Client: Which surface does this nanobody cover? The target is a GRAM domain-containing protein from Bacillales: MTWLAAQPYYKVQREVSGLEQKTVVHDRTMYLYPDKIATERRQFPIGDVFDMSYRKMGGEGGMLYFHTKQGVYSYMVKDDPRNFIGAFKELVAGK
The starting binder is: EVQLVESGGGLVQPGGSLTLSCAASGFTISDDTMAWYRQAPGKKRELVAGISSDGRTAYMDSVKGRFTISRDNAKNSVYLQMNSLRAEDTAVYYCATVVSLPLYGSGVGFQLWGQGTLVTVSS

This is the structural model for those sequences.
């Protein structure tokens, strides 16, 4: 493995089974590589991402944002992504 | 209420200059990444320039050396200085930021856009 940093994130899916509605949380991890950021469904070339930012929500978690050439992508995180953002910013500053 | 208001667009000859302004209200931009995107008729919206909260900038290749993004946090505003304008720069220009709401899912693209300001480069 050659990743520089990893950040847990999650997805929320509503499921309906019979008379019940359930919220199911799927845990995922994104990885920072020298040339890309890899998520479950999407890879972002480093050259396409010009910034990352984070907004705390009420409670413990928040939203991690990737600012890209194609727009902004959001990721729900429970863990503060400060170290992940820092690793990204250090990587792009060295280029 | 969160608003972004773009201004400064207009008709200009090739080689001319324009300064676009983006005034934010309902929030303070000092901690936000701000960007300019543009959309020409029949084309997809594309990033023109971005500026992080710590002042780092990024530009699309075709505008490097001609356009300069800047922010003035005291005036709660973002600017795009456009020099050496070309016909290919003709587009509606949008100032953009993120809105962090519980409605967003992971891996979903979203951005709040204003109505934009039209820049026409024509002889």

Consultant: It covers a face of beta strands and adjoining loops, mixing aromatic and charged side chains. All structures and changes in binding here are computed predictions, unconfirmed by experiment. Numbering is sequential along each chain, not by an antibody scheme.

Client: What about threonine in place of the binder's Ser100 and valine in place of Gly109?

Consultant: In CDR3, Ser100 rests against target Arg55, while Gly109 grazes target Val72 and Tyr73. The mutant is predicted to be deleterious. No reliable pose emerges, so contacts cannot explain why.

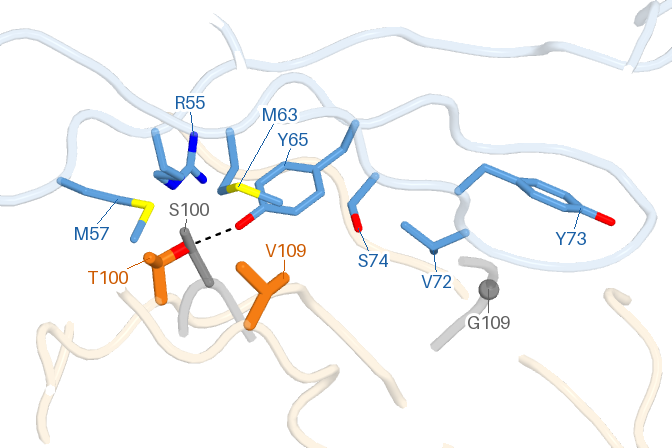
Thr100 and Val109 near target Arg55, Tyr65 and Val72, with old side chains gray, new ones orange and target residues blue. The close-ups each come from a single predicted structure, whose polar contacts are dashed; the text goes by what most predictions agree on, which may be fewer bonds.

Client: And valine in place of Gly50, with isoleucine in place of Val108?

Consultant: Gly50, in CDR2, brushes target Phe50, and Val108 makes backbone hydrogen bonds with target Ser74. The modelled interface deteriorates sharply. Both substitutions add bulk, so crowding is possible, but the pose is uncertain.

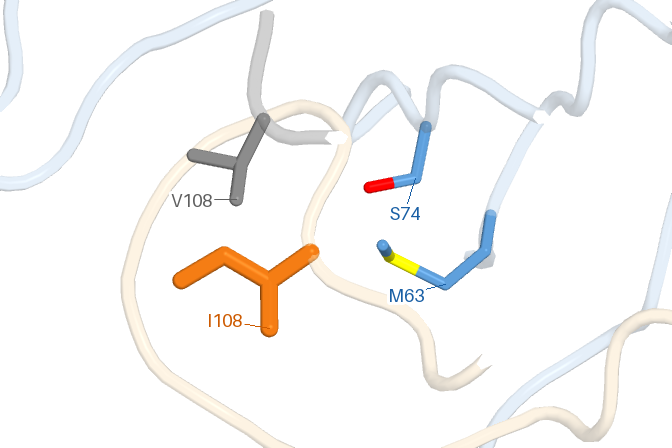
Ile108, overlaid on the earlier pose, near target Met63 and Ser74.

Client: What of threonine in place of Ile51, valine in place of Leu101 and alanine in place of Gly109?

Consultant: All three touch the target lightly: Ile51 at Phe50, Leu101 at Met57 and Tyr65, Gly109 at Val72 and Tyr73. The combination is predicted to be neutral and is not kept. The pose shifts, and Ala109 settles against target Arg55 and Tyr65, while binder Gly105 and Ser106 lose contacts with target Ser74, Tyr9 and Tyr10. Gains and losses may cancel.

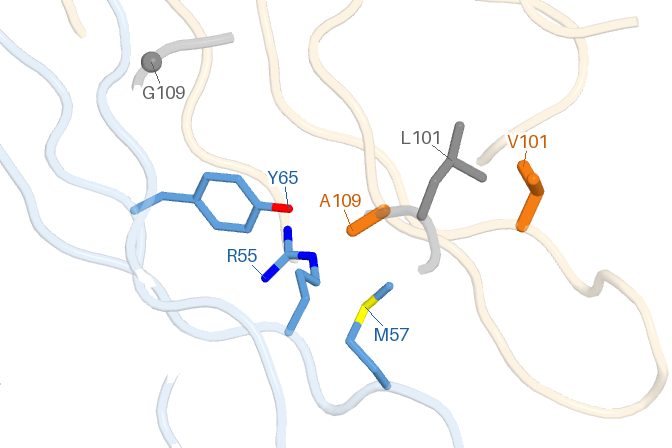
Ala109 and Val101 with target Arg55, Met57 and Tyr65, the old binder overlaid.

Client: How about histidine in place of Arg56 and valine in place of Ala58?

Consultant: In CDR2, Arg56 forms a salt bridge with target Asp51 and hydrogen-bonds to the backbone of target Phe50, a residue Ala58 also leans on. This pair is expected to reduce affinity. The geometry is unresolved, but a shorter, mostly uncharged histidine probably cannot maintain the bridge.

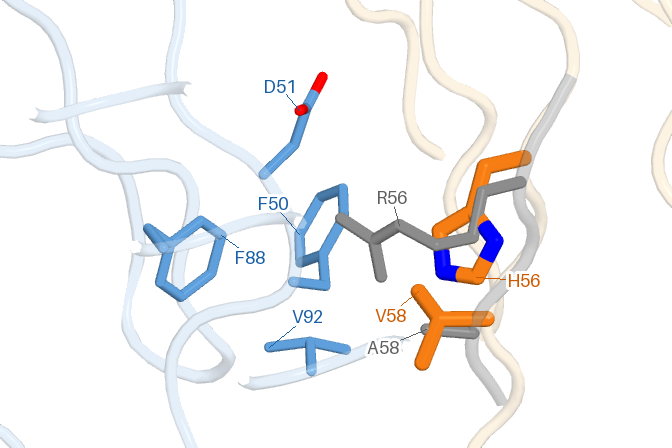
His56 and Val58 near target Phe50 and Asp51.

Client: Serine in place of Thr33, with aspartate in place of Ser100?

Consultant: Thr33, in CDR1, nestles against target Phe50, Asp51 and His67, hydrogen-bonding to Asp51; Ser100 meets target Arg55. The modelled interface deteriorates. No dependable pose shows whether aspartate pairs with that arginine, and losing threonine's methyl may cost packing.

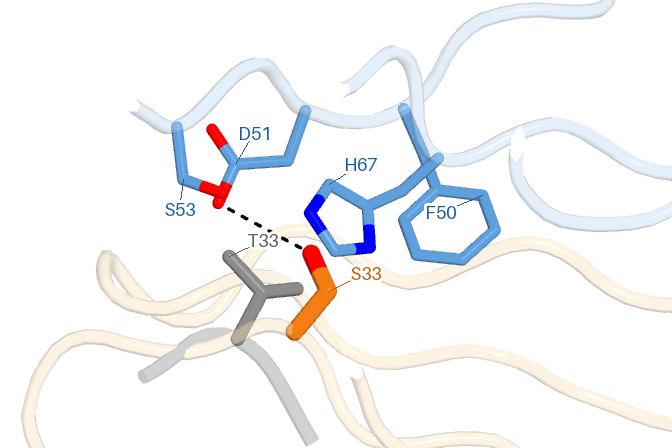
Ser33 near target Phe50, Asp51 and His67.

Client: What about phenylalanine in place of Val98 and tyrosine in place of Gly105?

Consultant: Val98 sits among target Tyr65, His67 and Val72, and Gly105's backbone bonds to target Ser74. These substitutions are predicted to be strongly deleterious. The rings may not fit, though there is no trustworthy structure to check.

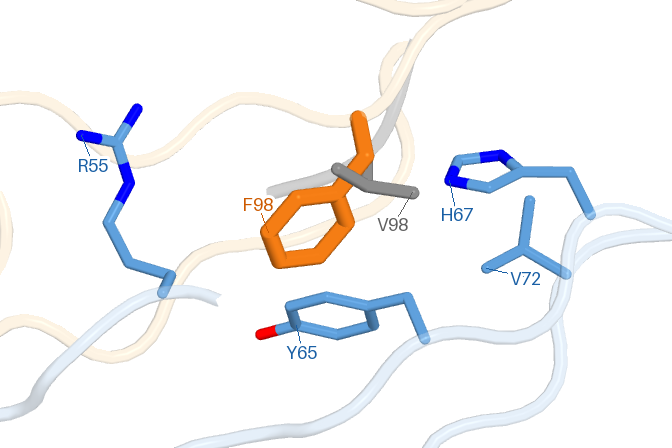
Phe98 near target Tyr65, His67 and Val72.

Client: And tryptophan in place of Val99, with proline in place of Phe110?

Consultant: Val99 skims target Arg55 and Tyr65, while Phe110 pairs backbone to backbone with target Val72. The mutant is expected to reduce affinity greatly. Its pose is unclear, but proline lacks an amide hydrogen and could disrupt that pairing, and tryptophan may crowd the loop.

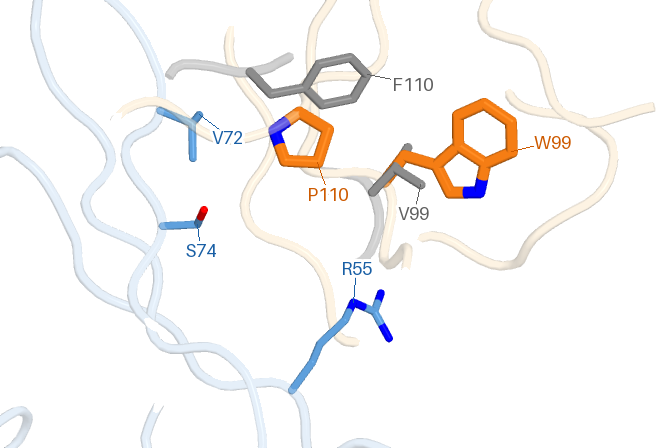
Trp99 and Pro110 near target Arg55, Val72 and Ser74.

Client: Phenylalanine in place of Ser100 and tyrosine in place of Gly109?

Consultant: Ser100 lies against target Arg55, with Gly109 just reaching target Val72 and Tyr73. Here the modelled interface deteriorates severely. New contacts cannot be assigned, but two aromatic rings may exceed the available room.

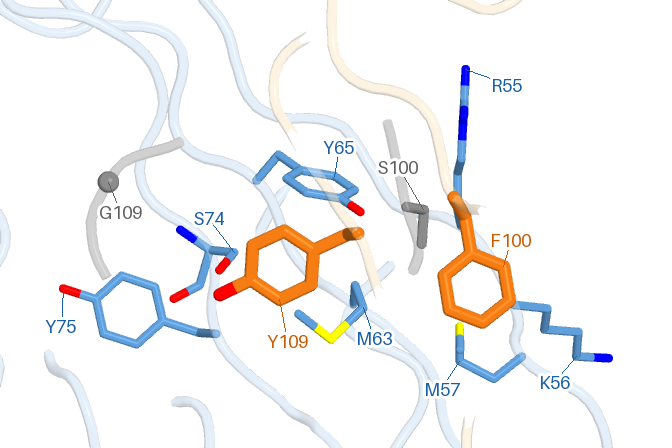
Phe100 and Tyr109, overlaid on the earlier pose, near target Arg55, Met57 and Tyr65.

Client: What of leucine in place of Val98 and methionine in place of Pro102?

Consultant: Val98 contacts target Tyr65, His67 and Val72, and Pro102 rests on target Met57. The pair is predicted to be deleterious, with no settled pose. Position 98 may favor a compact residue, though losing proline's rigidity could also matter.

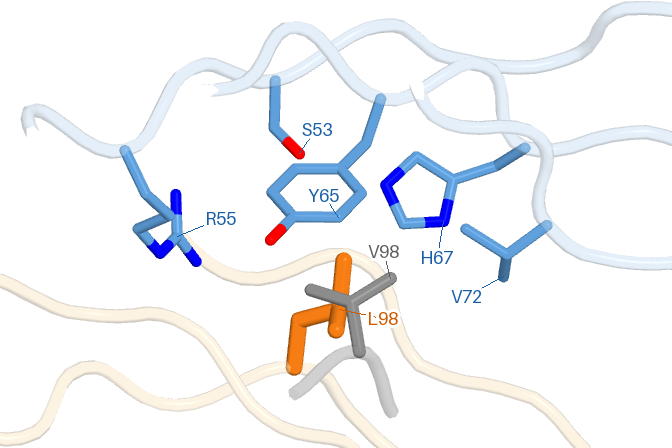
Leu98 near target Tyr65, His67 and Val72.

Client: How about glycine in place of Leu101, phenylalanine in place of Tyr104 and alanine in place of Gln111?

Consultant: Leu101 and Tyr104 make only glancing contacts around target Tyr65, while Gln111 leans on target Val72. This is expected to reduce affinity, so the start remains the running best. The pose is too uncertain to supply a reason.

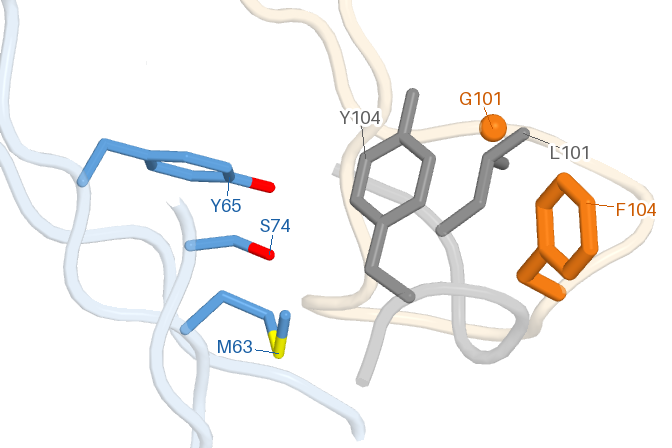
Gly101 and Phe104, overlaid on the earlier pose, with target Met63, Tyr65 and Ser74.

Client: And lysine in place of Ala58, isoleucine in place of Gly107 and proline in place of Gly109?

Consultant: Ala58 touches target Phe50, Gly107's backbone bonds to target Arg42 and Ser74, and Gly109 grazes target Val72 and Tyr73. The modelled interface improves greatly, making this the running best. In a shifted pose, Pro109 lies against target Arg55, Met57, Met63 and Tyr65, Ile107 pairs backbones with target Gly58, and Lys58 keeps the Phe50 contact. Binder Val98, Gly105 and Ser106 let go of target Val72, Ser74 and Tyr9, respectively. Proline's compact ring plausibly suits the methionine and aromatic patch while stiffening CDR3, but no substitution earns the credit alone.

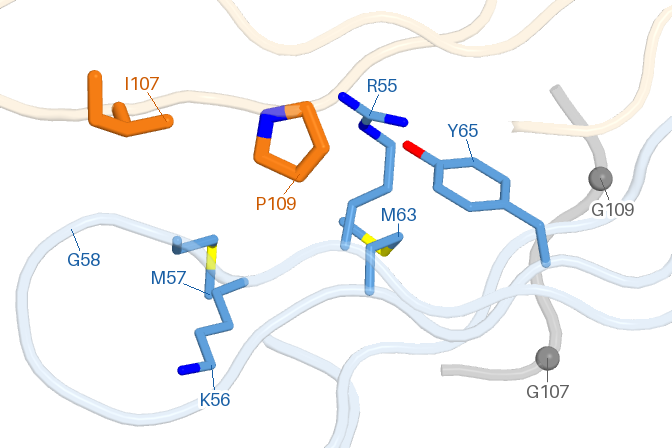
Pro109 and Ile107 near target Arg55, Met57, Gly58 and Tyr65, the old binder overlaid.

Client: What about isoleucine in place of both the binder's Ser53 and Pro102?

Consultant: Neither has a steady target contact in the running best. The mutant is predicted to be beneficial, and both substitutions carry forward. The isoleucines make no lasting contact either, but Val98's backbone gains a hydrogen bond to target Arg55, and Ile107 now meets target Met57. The effect is presumably indirect, perhaps through loop shape.

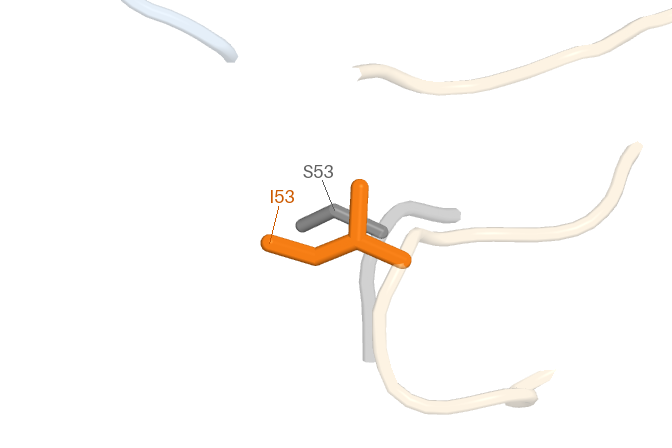
Binder Ile53, with no target residue close enough to draw.

Client: Glutamine in place of Asp32 and tyrosine in place of Thr33?

Consultant: Asp32 forms a salt bridge with target Arg55 and a hydrogen bond with target Ser53; Thr33 engages target Phe50, Asp51 and His67. The pair is predicted to be highly deleterious. Gln32 hydrogen-bonds to Arg55, and Tyr33 retains Asp51 and His67, but the pose shifts and binder Arg56, Val98 and Ser100 lose hydrogen bonds. Tyrosine's bulk or the lost charge may displace the binder, and a new bridge from binder Asp31 to Arg55 apparently cannot compensate.

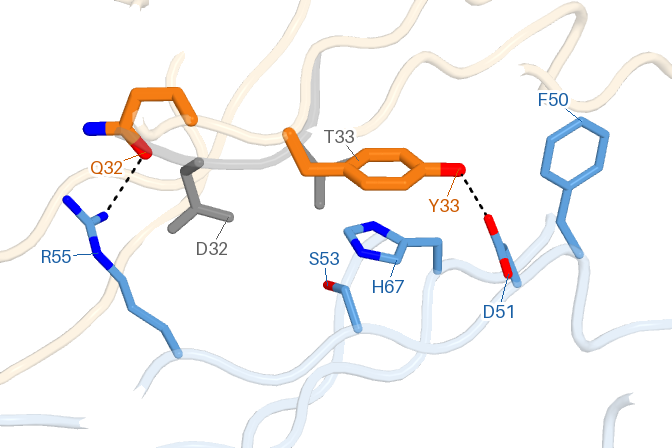
Gln32 and Tyr33 near target Asp51, Arg55 and His67, the old binder overlaid.

Client: What of alanine in place of Lys58 and glycine in place of Ile107?

Consultant: Lys58 rests on target Phe50, while Ile107 touches target Met57 and bonds to target Gly58. Restoring the starting residues is expected to reduce affinity. Ala58 still meets Phe50 and Gly107 keeps the backbone bond, but the Met57 contact disappears. That lost hydrophobic packing is a likely cause, although lysine may contribute too.

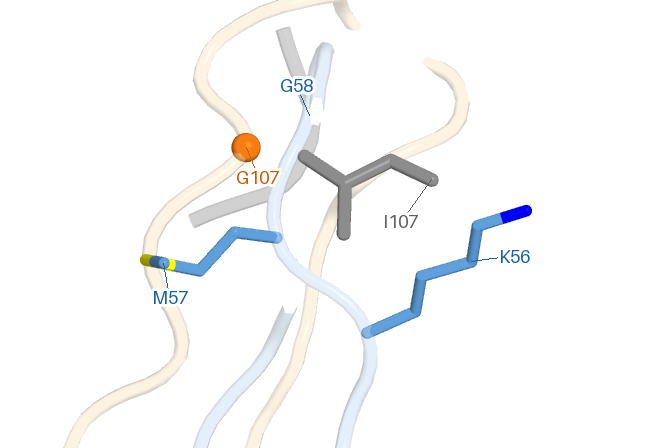
Gly107 near target Lys56, Met57 and Gly58.

Client: And threonine in place of Ser52, tyrosine in place of Phe110 and asparagine in place of Gln111?

Consultant: Ser52 hydrogen-bonds to target Asp51, and Phe110 brushes target Tyr65. Gln111 lies across target Tyr65 and Val72, bonding to the latter's backbone. The modelled interface deteriorates. Thr52 touches target Phe50 and Asp51 without the hydrogen bond, Tyr110 stays peripheral, Asn111 keeps only the Val72 packing, and Ile107 leaves target Met57. These losses may add up.

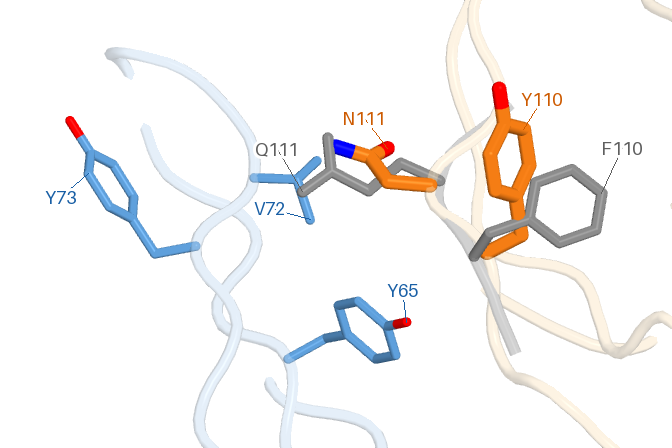
Asn111 and Tyr110 near target Tyr65, Val72 and Tyr73.

Client: How about glycine in place of Tyr104, arginine in place of Ser106 and alanine in place of Gln111?

Consultant: Tyr104 has no stable contact, Ser106 skims target Gly58, and Gln111 engages target Tyr65 and Val72. The mutant is predicted to be neutral and is not kept. Gly104 and Arg106 make no steady contact, Ala111 still touches Val72, and Pro109 gains a backbone hydrogen bond to Tyr65. Glutamine's extra contacts seem dispensable here, or are offset by that bond.

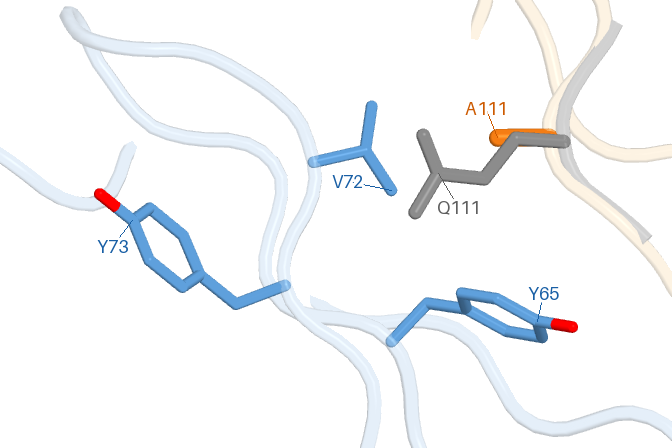
Ala111 near target Tyr65, Val72 and Tyr73.

Client: Which design is best overall?

Consultant: The one carrying Ile53, Lys58, Ile102, Ile107 and Pro109. Together they are expected to enhance affinity greatly over the start, though the modelled interface is only moderately confident. Its sequence is: EVQLVESGGGLVQPGGSLTLSCAASGFTISDDTMAWYRQAPGKKRELVAGISIDGRTKYMDSVKGRFTISRDNAKNSVYLQMNSLRAEDTAVYYCATVVSLILYGSIVPFQLWGQGTLVTVSS

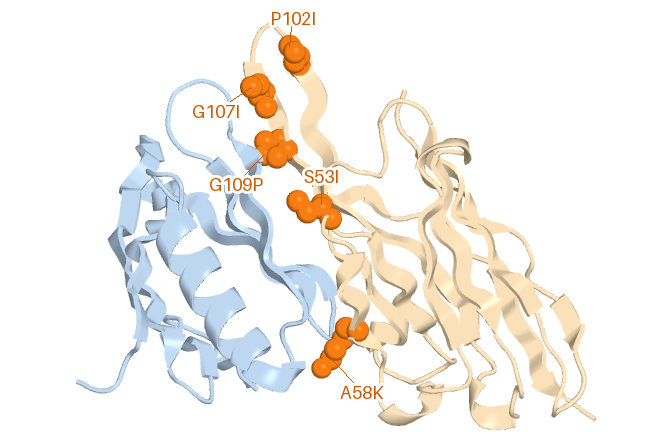
The final complex, target pale blue and binder pale orange, with side chains that differ from the start as orange spheres.

Client: So what does this target want from a binder?

Consultant: The predictions favor complementary charges, with binder Asp32 facing target Arg55 and binder Arg56 facing target Asp51, which also takes hydrogen bonds from the binder's small Thr33 and Ser52. Binder Thr33 and Lys58 cover target Phe50, while framework Tyr37 and Leu47 hold the target backbone at Thr68 and Lys69.

In CDR3, they favor compact Val98 against target Tyr65, small polar Ser100 beside target Arg55, and nonpolar Ile107 and Pro109 around target Met57. Isoleucines at binder positions 53 and 102 seem to help indirectly as a pair, while 104, 106 and 111 appear more tolerant in the final pose.

They disfavor aromatic bulk at binder positions 33, 98, 100 and 109, proline at 110, and removing the charges at 32 and 56. Every mutant combines substitutions, so each single-position preference remains an inference.